# Substitutions in a minibinder against a CopY family regulator

The target is a CopY family transcriptional regulator from Bacillota.

Target sequence: MNKANKISDAELEIMKILWEADRPVSTNIIYKKLQEQMGWDRSTVRTLIKRLHEKGAIIQEKLDVYCYSTAVSEAEYLDTQTKSFIERLYGGSVKSLAASLVQSHNLSMEDIEELKEFVKSGDDLHE

Starting binder sequence: GIEELREEIAELHMAERRLLRILRFLLRRVRRAKRRSKDPEERRKFTRHERVVQALIPEVISQFGALIAEYERKLAAAERRS

Predicted complex (target, then binder):
């Protein structure tokens, strides 16, 4: 899921608005919510919408006005991010987390590896 | 600089929020898998998964909190010099 892996933290705020909606969301509603929540101006929000659309992460529809919905579900986004995080748990940037789990929480590296296998398989998502 | 330190602190907060969202999602997945399983051995395995995720959440909060506090001390020192 390359689209989900390339969503920036700022772009994620737009995705969260769209995932919470039960129908496509107009540009003005997105502006209003992010102005209220983050203090962002219209030009910032417009740039982020454009980037998400260029990435294929959101879908633009012209109803009465331009409206947006997601091409990537929240579950798909989070599944991809979970797999990425677990793969990196041994890698470097999160190495201290693994060490802390072993040292401070009475857990083993085998416990962590078992969780990695659970995430990688995704068998729970098919049930 | 002062502006760079402020940006780093904001980025750390955003990264922490994203990671906690991931971990809470994973915790829900593990708990659902555990509730669905009737096999005692599988349920014990899912309990081990749950323990790992439950331990990760406070460790993320603690480690990000310590790093943010370090950057905040640098920012305060920089503001005093300016």
């Amino acid at each position: 899921m390359n689209k989900a892996n390339k969503i920036s933290d700022a772009e994620l705020e737009i995705m969260k608005i769209l995932w919470e909606a039960d129908r496509p969301v107009s540009t003005n509603i997105i502006y209003k919510k992010l102005q209220e929540q983050m203090g962002w101006d219209r030009s910032t929000v417009r740039t982020l919408i454009k980037r998400l659309h260029e990435k294929g992460a959101i879908i633009q529809e012209k109803l009465d006005v331009y409206c947006y919905s997601t091409a990537v579900s929240e579950a798909e986004y989070l599944d991809t991010q979970t797999k990425s995080f677990i793969e990196r748990l041994y890698g470097g940037s999160v190495k201290s987390l693994a060490a802390s789990l072993v040292q401070s929480h009475n857990l083993s590296m085998e416990d962590i590896e078992e969780l990695k296998e659970f995430v990688k398989s995704g068998d729970d998502l098919h049930e | 600089g002062i502006e760079e330190l402020r940006e780093e602190i904001a980025e750390l907060h955003m990264a922490e929020r994203r990671l906690l969202r991931i971990l809470r999602f994973l915790l829900r997945r593990v708990r659902r898998a555990k509730r669905r399983s009737k096999d005692p051995e599988e349920r014990r395995k899912f309990t081990r998964h749950e323990r790992v995720v439950q331990a990760l959440i406070p460790e993320v909060i603690s480690q990000f909190g310590a790093l943010i506090a370090e950057y905040e001390r640098k920012l305060a020192a920089a503001e005093r010099r300016s």

All structures and binding effects described here come from computation, and none was measured.

1. The starting binder is the first reference for comparison. Its L19, on the first helix, rests against the target's F85. What does L19K do? Prediction: The mutant is predicted to bind far worse, and it cannot be placed reliably on the target. Leucine offers a nonpolar surface to the aromatic ring, whereas lysine probably brings a charge to a spot where it is costly to shed water.

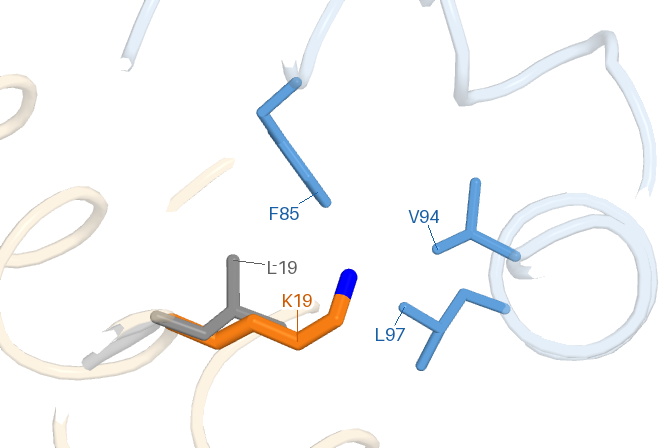
Binder substitution L19K is overlaid on the reference pose near target F85, V94 and L97, with the old side chain gray, the new one orange and target residues blue. Dashes in these pictures mark polar contacts in a single prediction; the text counts only contacts that most of the models share.

2. On the binder's first helix, F25 touches target L78, while R29 forms salt bridges with target D79 and D124 and lies against F118 and L125. How does F25K+R29E fare? Prediction: It underperforms by a wide margin in silico, with no dependable binding geometry. Losing the ring could weaken nonpolar packing, and a glutamate could be repelled by the target's aspartates. The pair does not reveal how much each substitution costs.

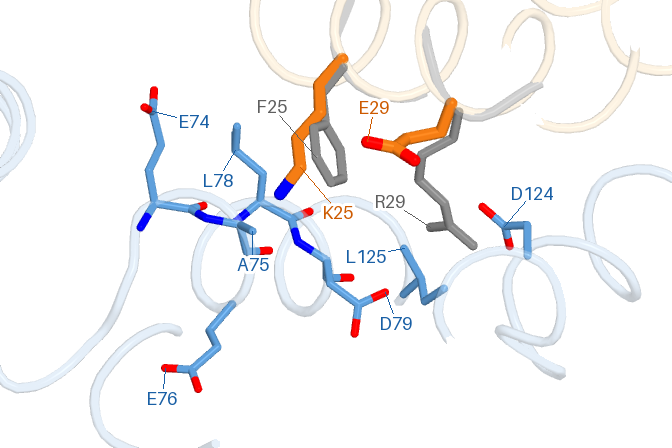
F25K+R29E is superimposed on the reference pose, with target residues including L78, D79, D124 and L125.

3. E59, on the binder's second helix, contacts target L97 and hydrogen-bonds to S100 and H105. What follows from E59N? Prediction: The substitution is predicted to destabilize the complex. N59 keeps L97 and the bond to S100 but loses H105, and binder Q63 gives up its hydrogen bond to target S96. New contacts appear from binder F25 to target D79 and from binder L56 to target L97, apparently without compensating. Asparagine may be too short to reach both of glutamate's polar partners.

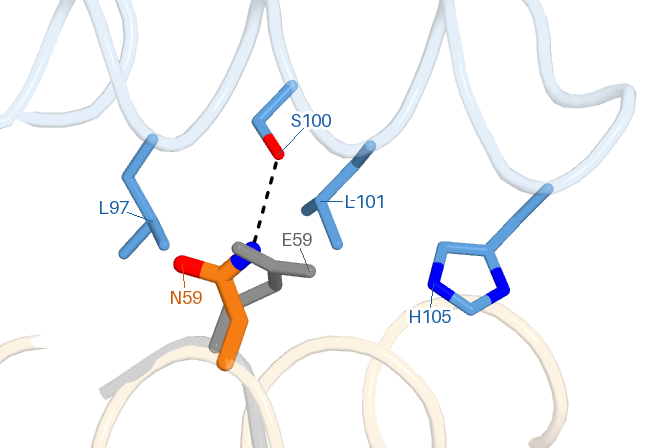
E59N is shown with target L97, S100, L101 and H105.

4. Binder R29 pairs with the target's D79 and D124 and leans on F118 and L125. What happens with R29I alone? Prediction: Binding is predicted to be much worse, and the mutant finds no trustworthy position on the target. Isoleucine is nonpolar, like the stem of arginine, but it is shorter and cannot form salt bridges. This site likely needs both reach and a positive tip, which would also fit the result with glutamate in mutant 2.

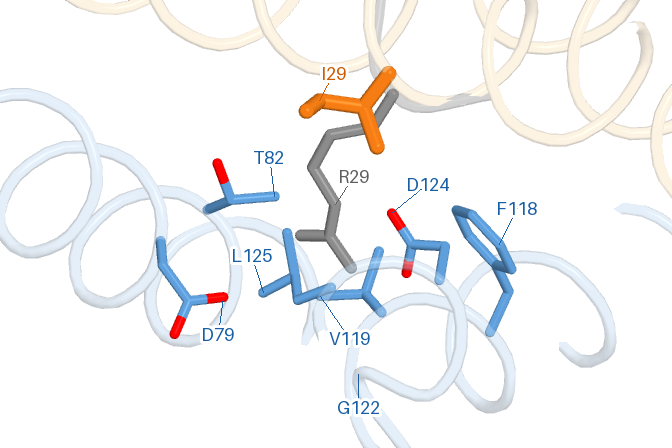
R29I is laid over the reference pose among target residues including D79, F118, D124 and L125.

5. L56, on the binder's second helix, sits against target F85 and L101. What is the effect of L56Y? Prediction: A large destabilization of the complex is predicted, leaving the binder's placement uncertain. The space between these nonpolar residues appears to suit leucine. Tyrosine's rigid ring may crowd it, and its hydroxyl may lack a partner there.

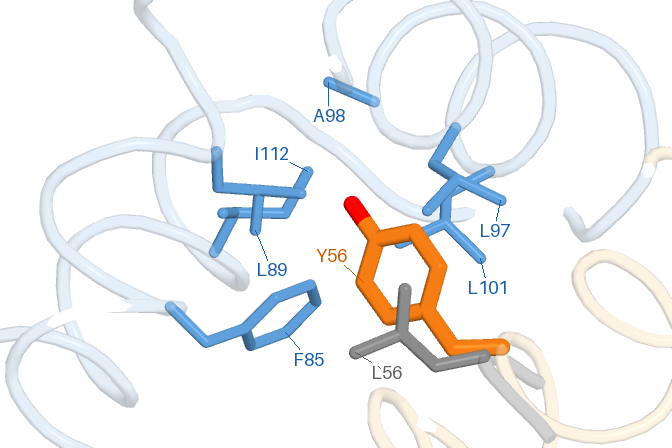
L56Y is overlaid on the reference pose near target F85, L89, L97 and L101.

6. L26 on the binder's first helix touches target T82, L115, F118 and V119, and H49 on the second touches E114, L115 and F118. How does L26T+H49Y compare with the reference? Prediction: In silico it underperforms heavily, and no reliable complex emerges. Both substitutions affect the patch around target L115 and F118. The smaller, more polar threonine could leave a gap and the larger tyrosine could crowd its neighbors, but their effects cannot be separated.

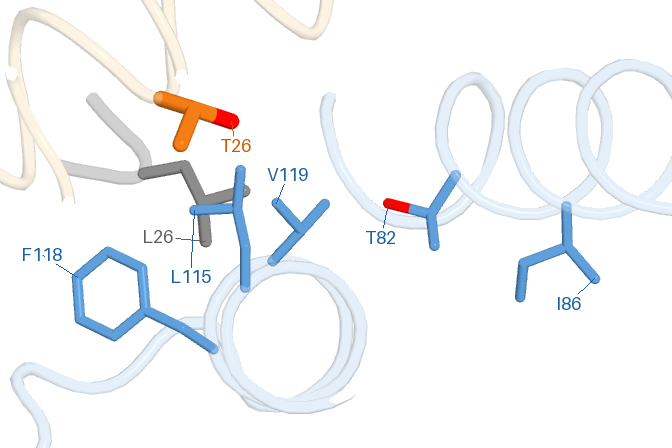
L26T is shown with target T82, I86, L115, F118 and V119.

7. Binder I22 lies against target Q81 and T82, and R36, farther along the same helix, touches target E127. What comes of I22E+R36T? Prediction: This mutant is predicted to bind far worse, with no well-defined arrangement on the target. Glutamate puts a charge near the target's nonpolar L78 and F85, while threonine removes a long, positive side chain beside an acidic one. Either change, or both, could be responsible.

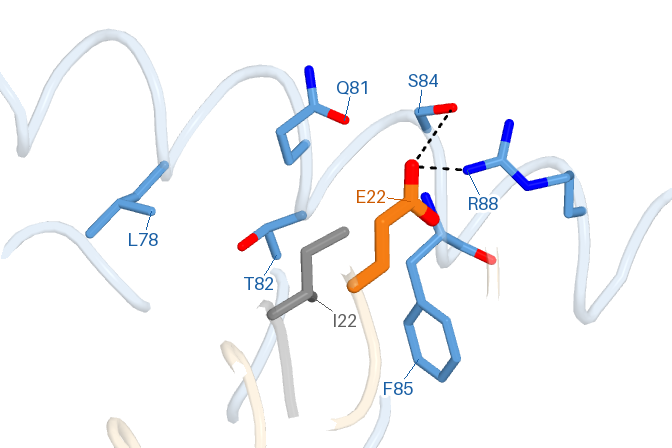
I22E is shown with target residues including L78, Q81, T82 and F85.

8. The ring of binder F25 rests on target L78. What does F25Y do? Prediction: The mutant outperforms the reference in silico and takes its place, so Y25 is carried forward. Tyrosine keeps the L78 contact and also reaches target D79, to which it hydrogen-bonds, although binder R29 loses its own salt bridge to D79. The likely advantage is that the hydroxyl adds a polar interaction while the ring preserves the nonpolar one.

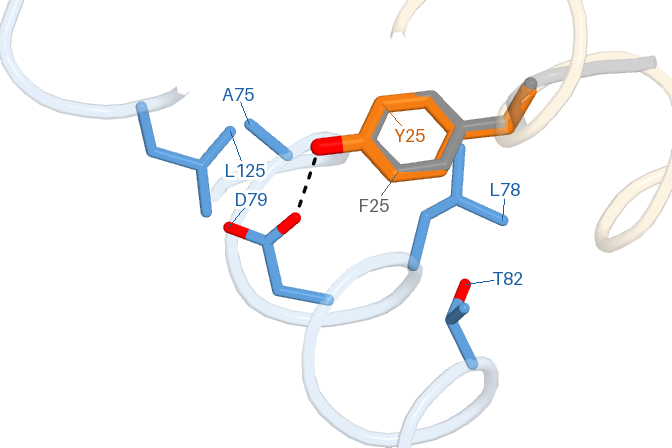
F25Y is shown with target A75, L78, D79, T82 and L125.

9. R18, on the binder's first helix, lies against target D9 and forms a salt bridge with it. How does R18L fare? Prediction: It is predicted to bind worse than the reference. L18 loses D9 and only grazes target Y77 and Q81. Elsewhere, binder R21 loses contact with target K16, and binder R29 regains its salt bridge to D79. Leucine seems too short to pack well here, and it has no charge with which to hold the aspartate.

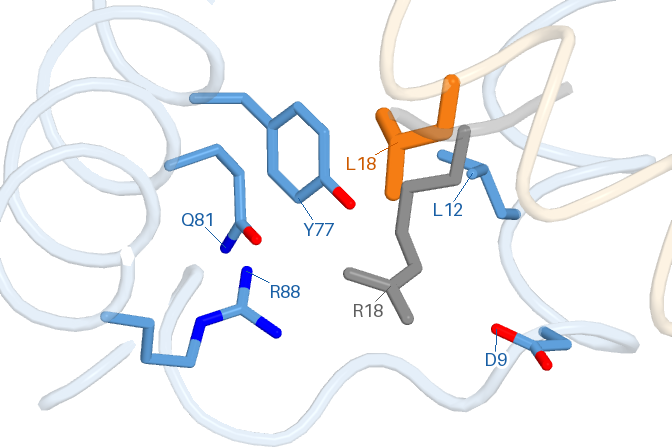
R18L is shown with target D9, L12, Y77, Q81 and R88.

10. Binder L56 still contacts target F85 and L101 from within the second helix. What is expected of L56P? Prediction: The complex is predicted to be strongly destabilized, and the binder has no convincing position on it. Proline lacks the backbone NH needed for helical hydrogen bonding and cannot reach as far as leucine. Taken with L56Y, this suggests that the site needs a well-fitted nonpolar side chain on a regular helix.

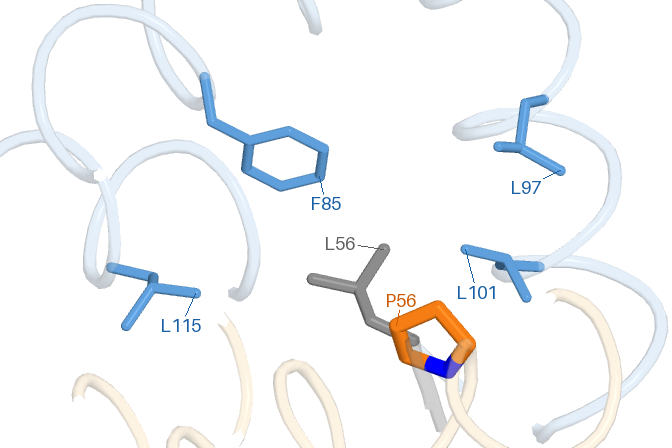
L56P is shown with target F85, L97, L101 and L115.

11. R21, on the binder's first helix, touches target L78 and forms a salt bridge with E74, while also lying against the like-charged K16. What is the result of R21F? Prediction: Better binding is predicted, and the mutant becomes the reference, with F21 and Y25 both retained. The ring settles among target L12, K16, W19, E74, Y77 and L78. Binder M14 also gains contacts with target E13, M38 and W40. Filling this largely nonpolar pocket and removing the repulsion from K16 probably outweigh the lost salt bridge.

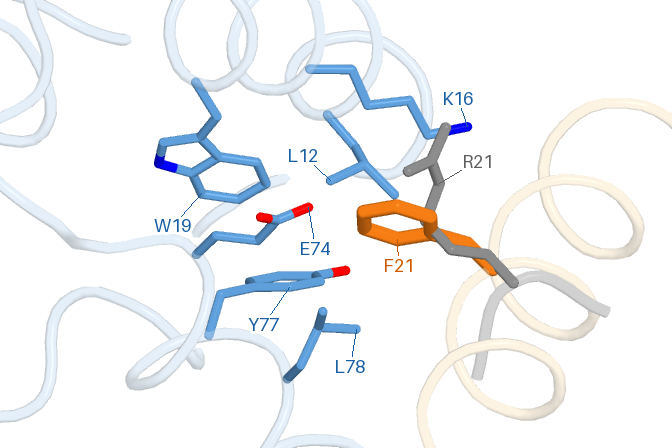
R21F is shown with target L12, K16, W19, E74, Y77 and L78.

12. Binder F21 now occupies the pocket lined by target L12, K16, W19, E74, Y77 and L78, and A55 on the second helix touches target H105. What does F21E+A55Y do? Prediction: The pair underperforms badly in silico. E21 makes only a glancing contact with K16, and binder M14 loses target E13, M38 and W40. Y55 keeps H105 and adds target L107, and the salt bridge from binder R29 to target D79 returns. The emptied pocket is the likelier cause, in keeping with mutant 11, but A55Y is not tested alone.

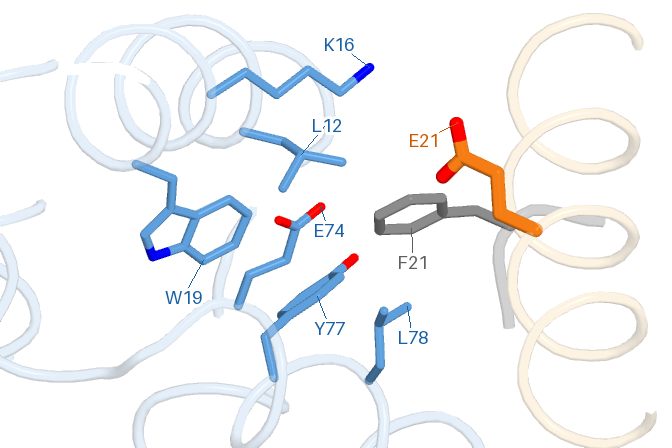
F21E is shown with target L12, K16, W19, E74, Y77 and L78.

13. In the current reference, binder R36 hydrogen-bonds to the backbone of target D124, and binder H49 contacts target E114, L115 and F118. How does R36Y+H49R compare? Prediction: The mutant is predicted to bind worse. Y36 makes no lasting contact with the target, whereas R49 keeps histidine's neighbors and adds a hydrogen bond to the backbone of E114. The lost interaction at position 36 may explain the decline, though a cost from R49 cannot be excluded.

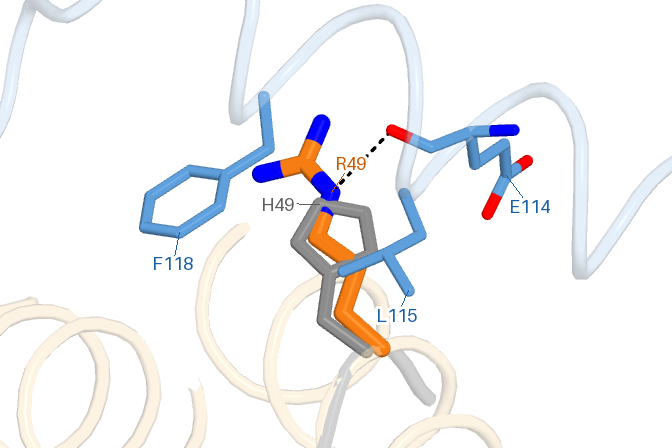
H49R is shown with target E114, L115 and F118.

14. Early in the binder's first helix, A10 has no persistent contact with the target, while M14 touches target D9, E13, M38 and W40. What follows from A10M+M14L? Prediction: Together they are predicted to stabilize the complex, and both pass into the new reference. Binder M10 reaches target M38, and L14 keeps the former methionine's partners while adding the target's own A10. The pair plausibly covers more nonpolar surface at this end of the interface, but neither substitution can be credited alone.

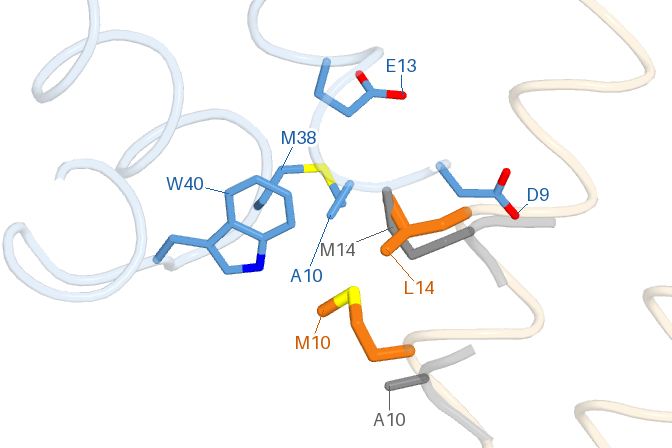
A10M+M14L is shown with target D9, A10, E13, M38 and W40.

15. K45, on the binder's second helix, just brushes target E114. What is the effect of K45R? Prediction: The mutant performs about the same as the reference in silico, and K45 stays. Arginine likewise makes only marginal contact with E114. The position probably lies too far out on the rim for a different positive group to matter.

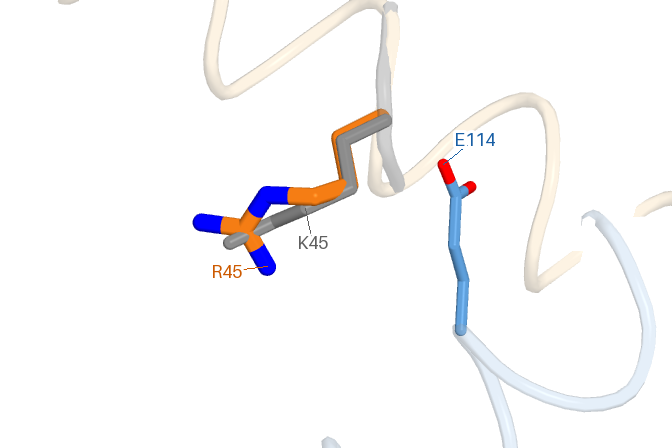
K45R is shown with target E114.

16. K45Q puts a neutral amide in place of the same binder lysine at the fringe of target E114. How does it fare? Prediction: Predicted binding is essentially unchanged, so the reference stands. Q45 still only skims E114, and binder L14 loses its contact with target D9 at no evident cost. With lysine, arginine and glutamine performing alike, charge at position 45 seems to contribute little.

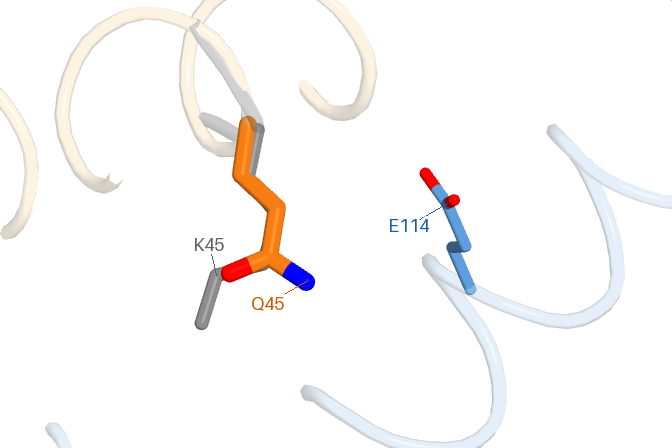
K45Q is shown with target E114.

17. Binder L26 contacts target T82, L115, F118 and V119, while binder E59 hydrogen-bonds to target S100 and lies against H105. What does L26A+E59D do? Prediction: It is predicted to destabilize the complex, and neither substitution is kept. A26 retains only a faint contact with T82. D59 touches target L97 and hydrogen-bonds to H105 but loses S100, and binder V60 loses L97. Alanine probably leaves a cavity, and aspartate, like asparagine earlier, seems too short to engage S100 and H105 together. Their separate costs are unresolved.

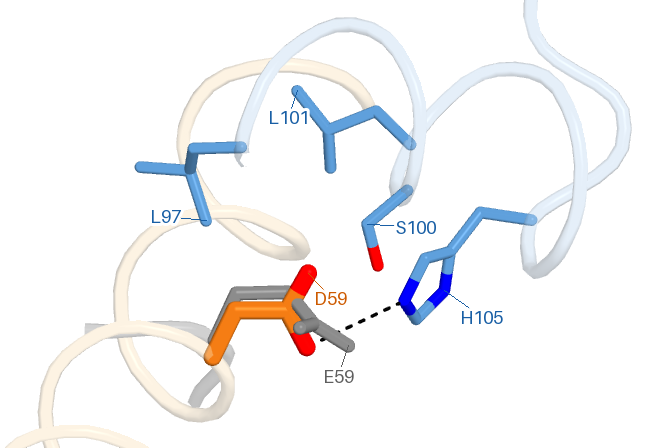
E59D is shown with target L97, S100, L101 and H105.

The best design overall is mutant 14, which carries A10M+M14L+R21F+F25Y and is predicted to bind far better than the starting binder, with a confidently modelled interface.

Final binder sequence: GIEELREEIMELHLAERRLLFILRYLLRRVRRAKRRSKDPEERRKFTRHERVVQALIPEVISQFGALIAEYERKLAAAERRS

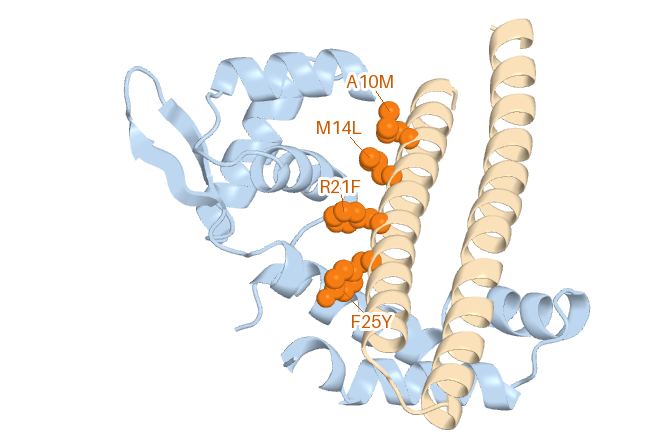
The whole final complex is shown with the target pale blue, the binder pale orange and the side chains that differ from the start as orange spheres.

The predictions favor a binder with a closely fitted nonpolar core. Binder L19 and L56 meet target F85, with I22 alongside, and L26 meets the patch formed by target L115, F118 and V119. The evidence is most direct for leucine at 19 and 56, since 22 and 26 change only in pairs. Along the first helix, the predictions favor phenylalanine at 21 for the pocket around target W19, Y77 and L78, tyrosine at 25 to touch L78 and hydrogen-bond to D79, and the M10 and L14 combination near target M38 and W40.

Around that core, they favor long polar side chains matched to their partners: binder R18 for target D9, R29 for D124, and E59 for S100 and H105. R36, near the target's acidic tail, may also help, while position 45 accepts each polar residue tried. The changes to avoid, on these predictions, are charge in the nonpolar sites, tyrosine or proline at 56, nonpolar replacements for R18 or R29, and shorter side chains at 26 or 59.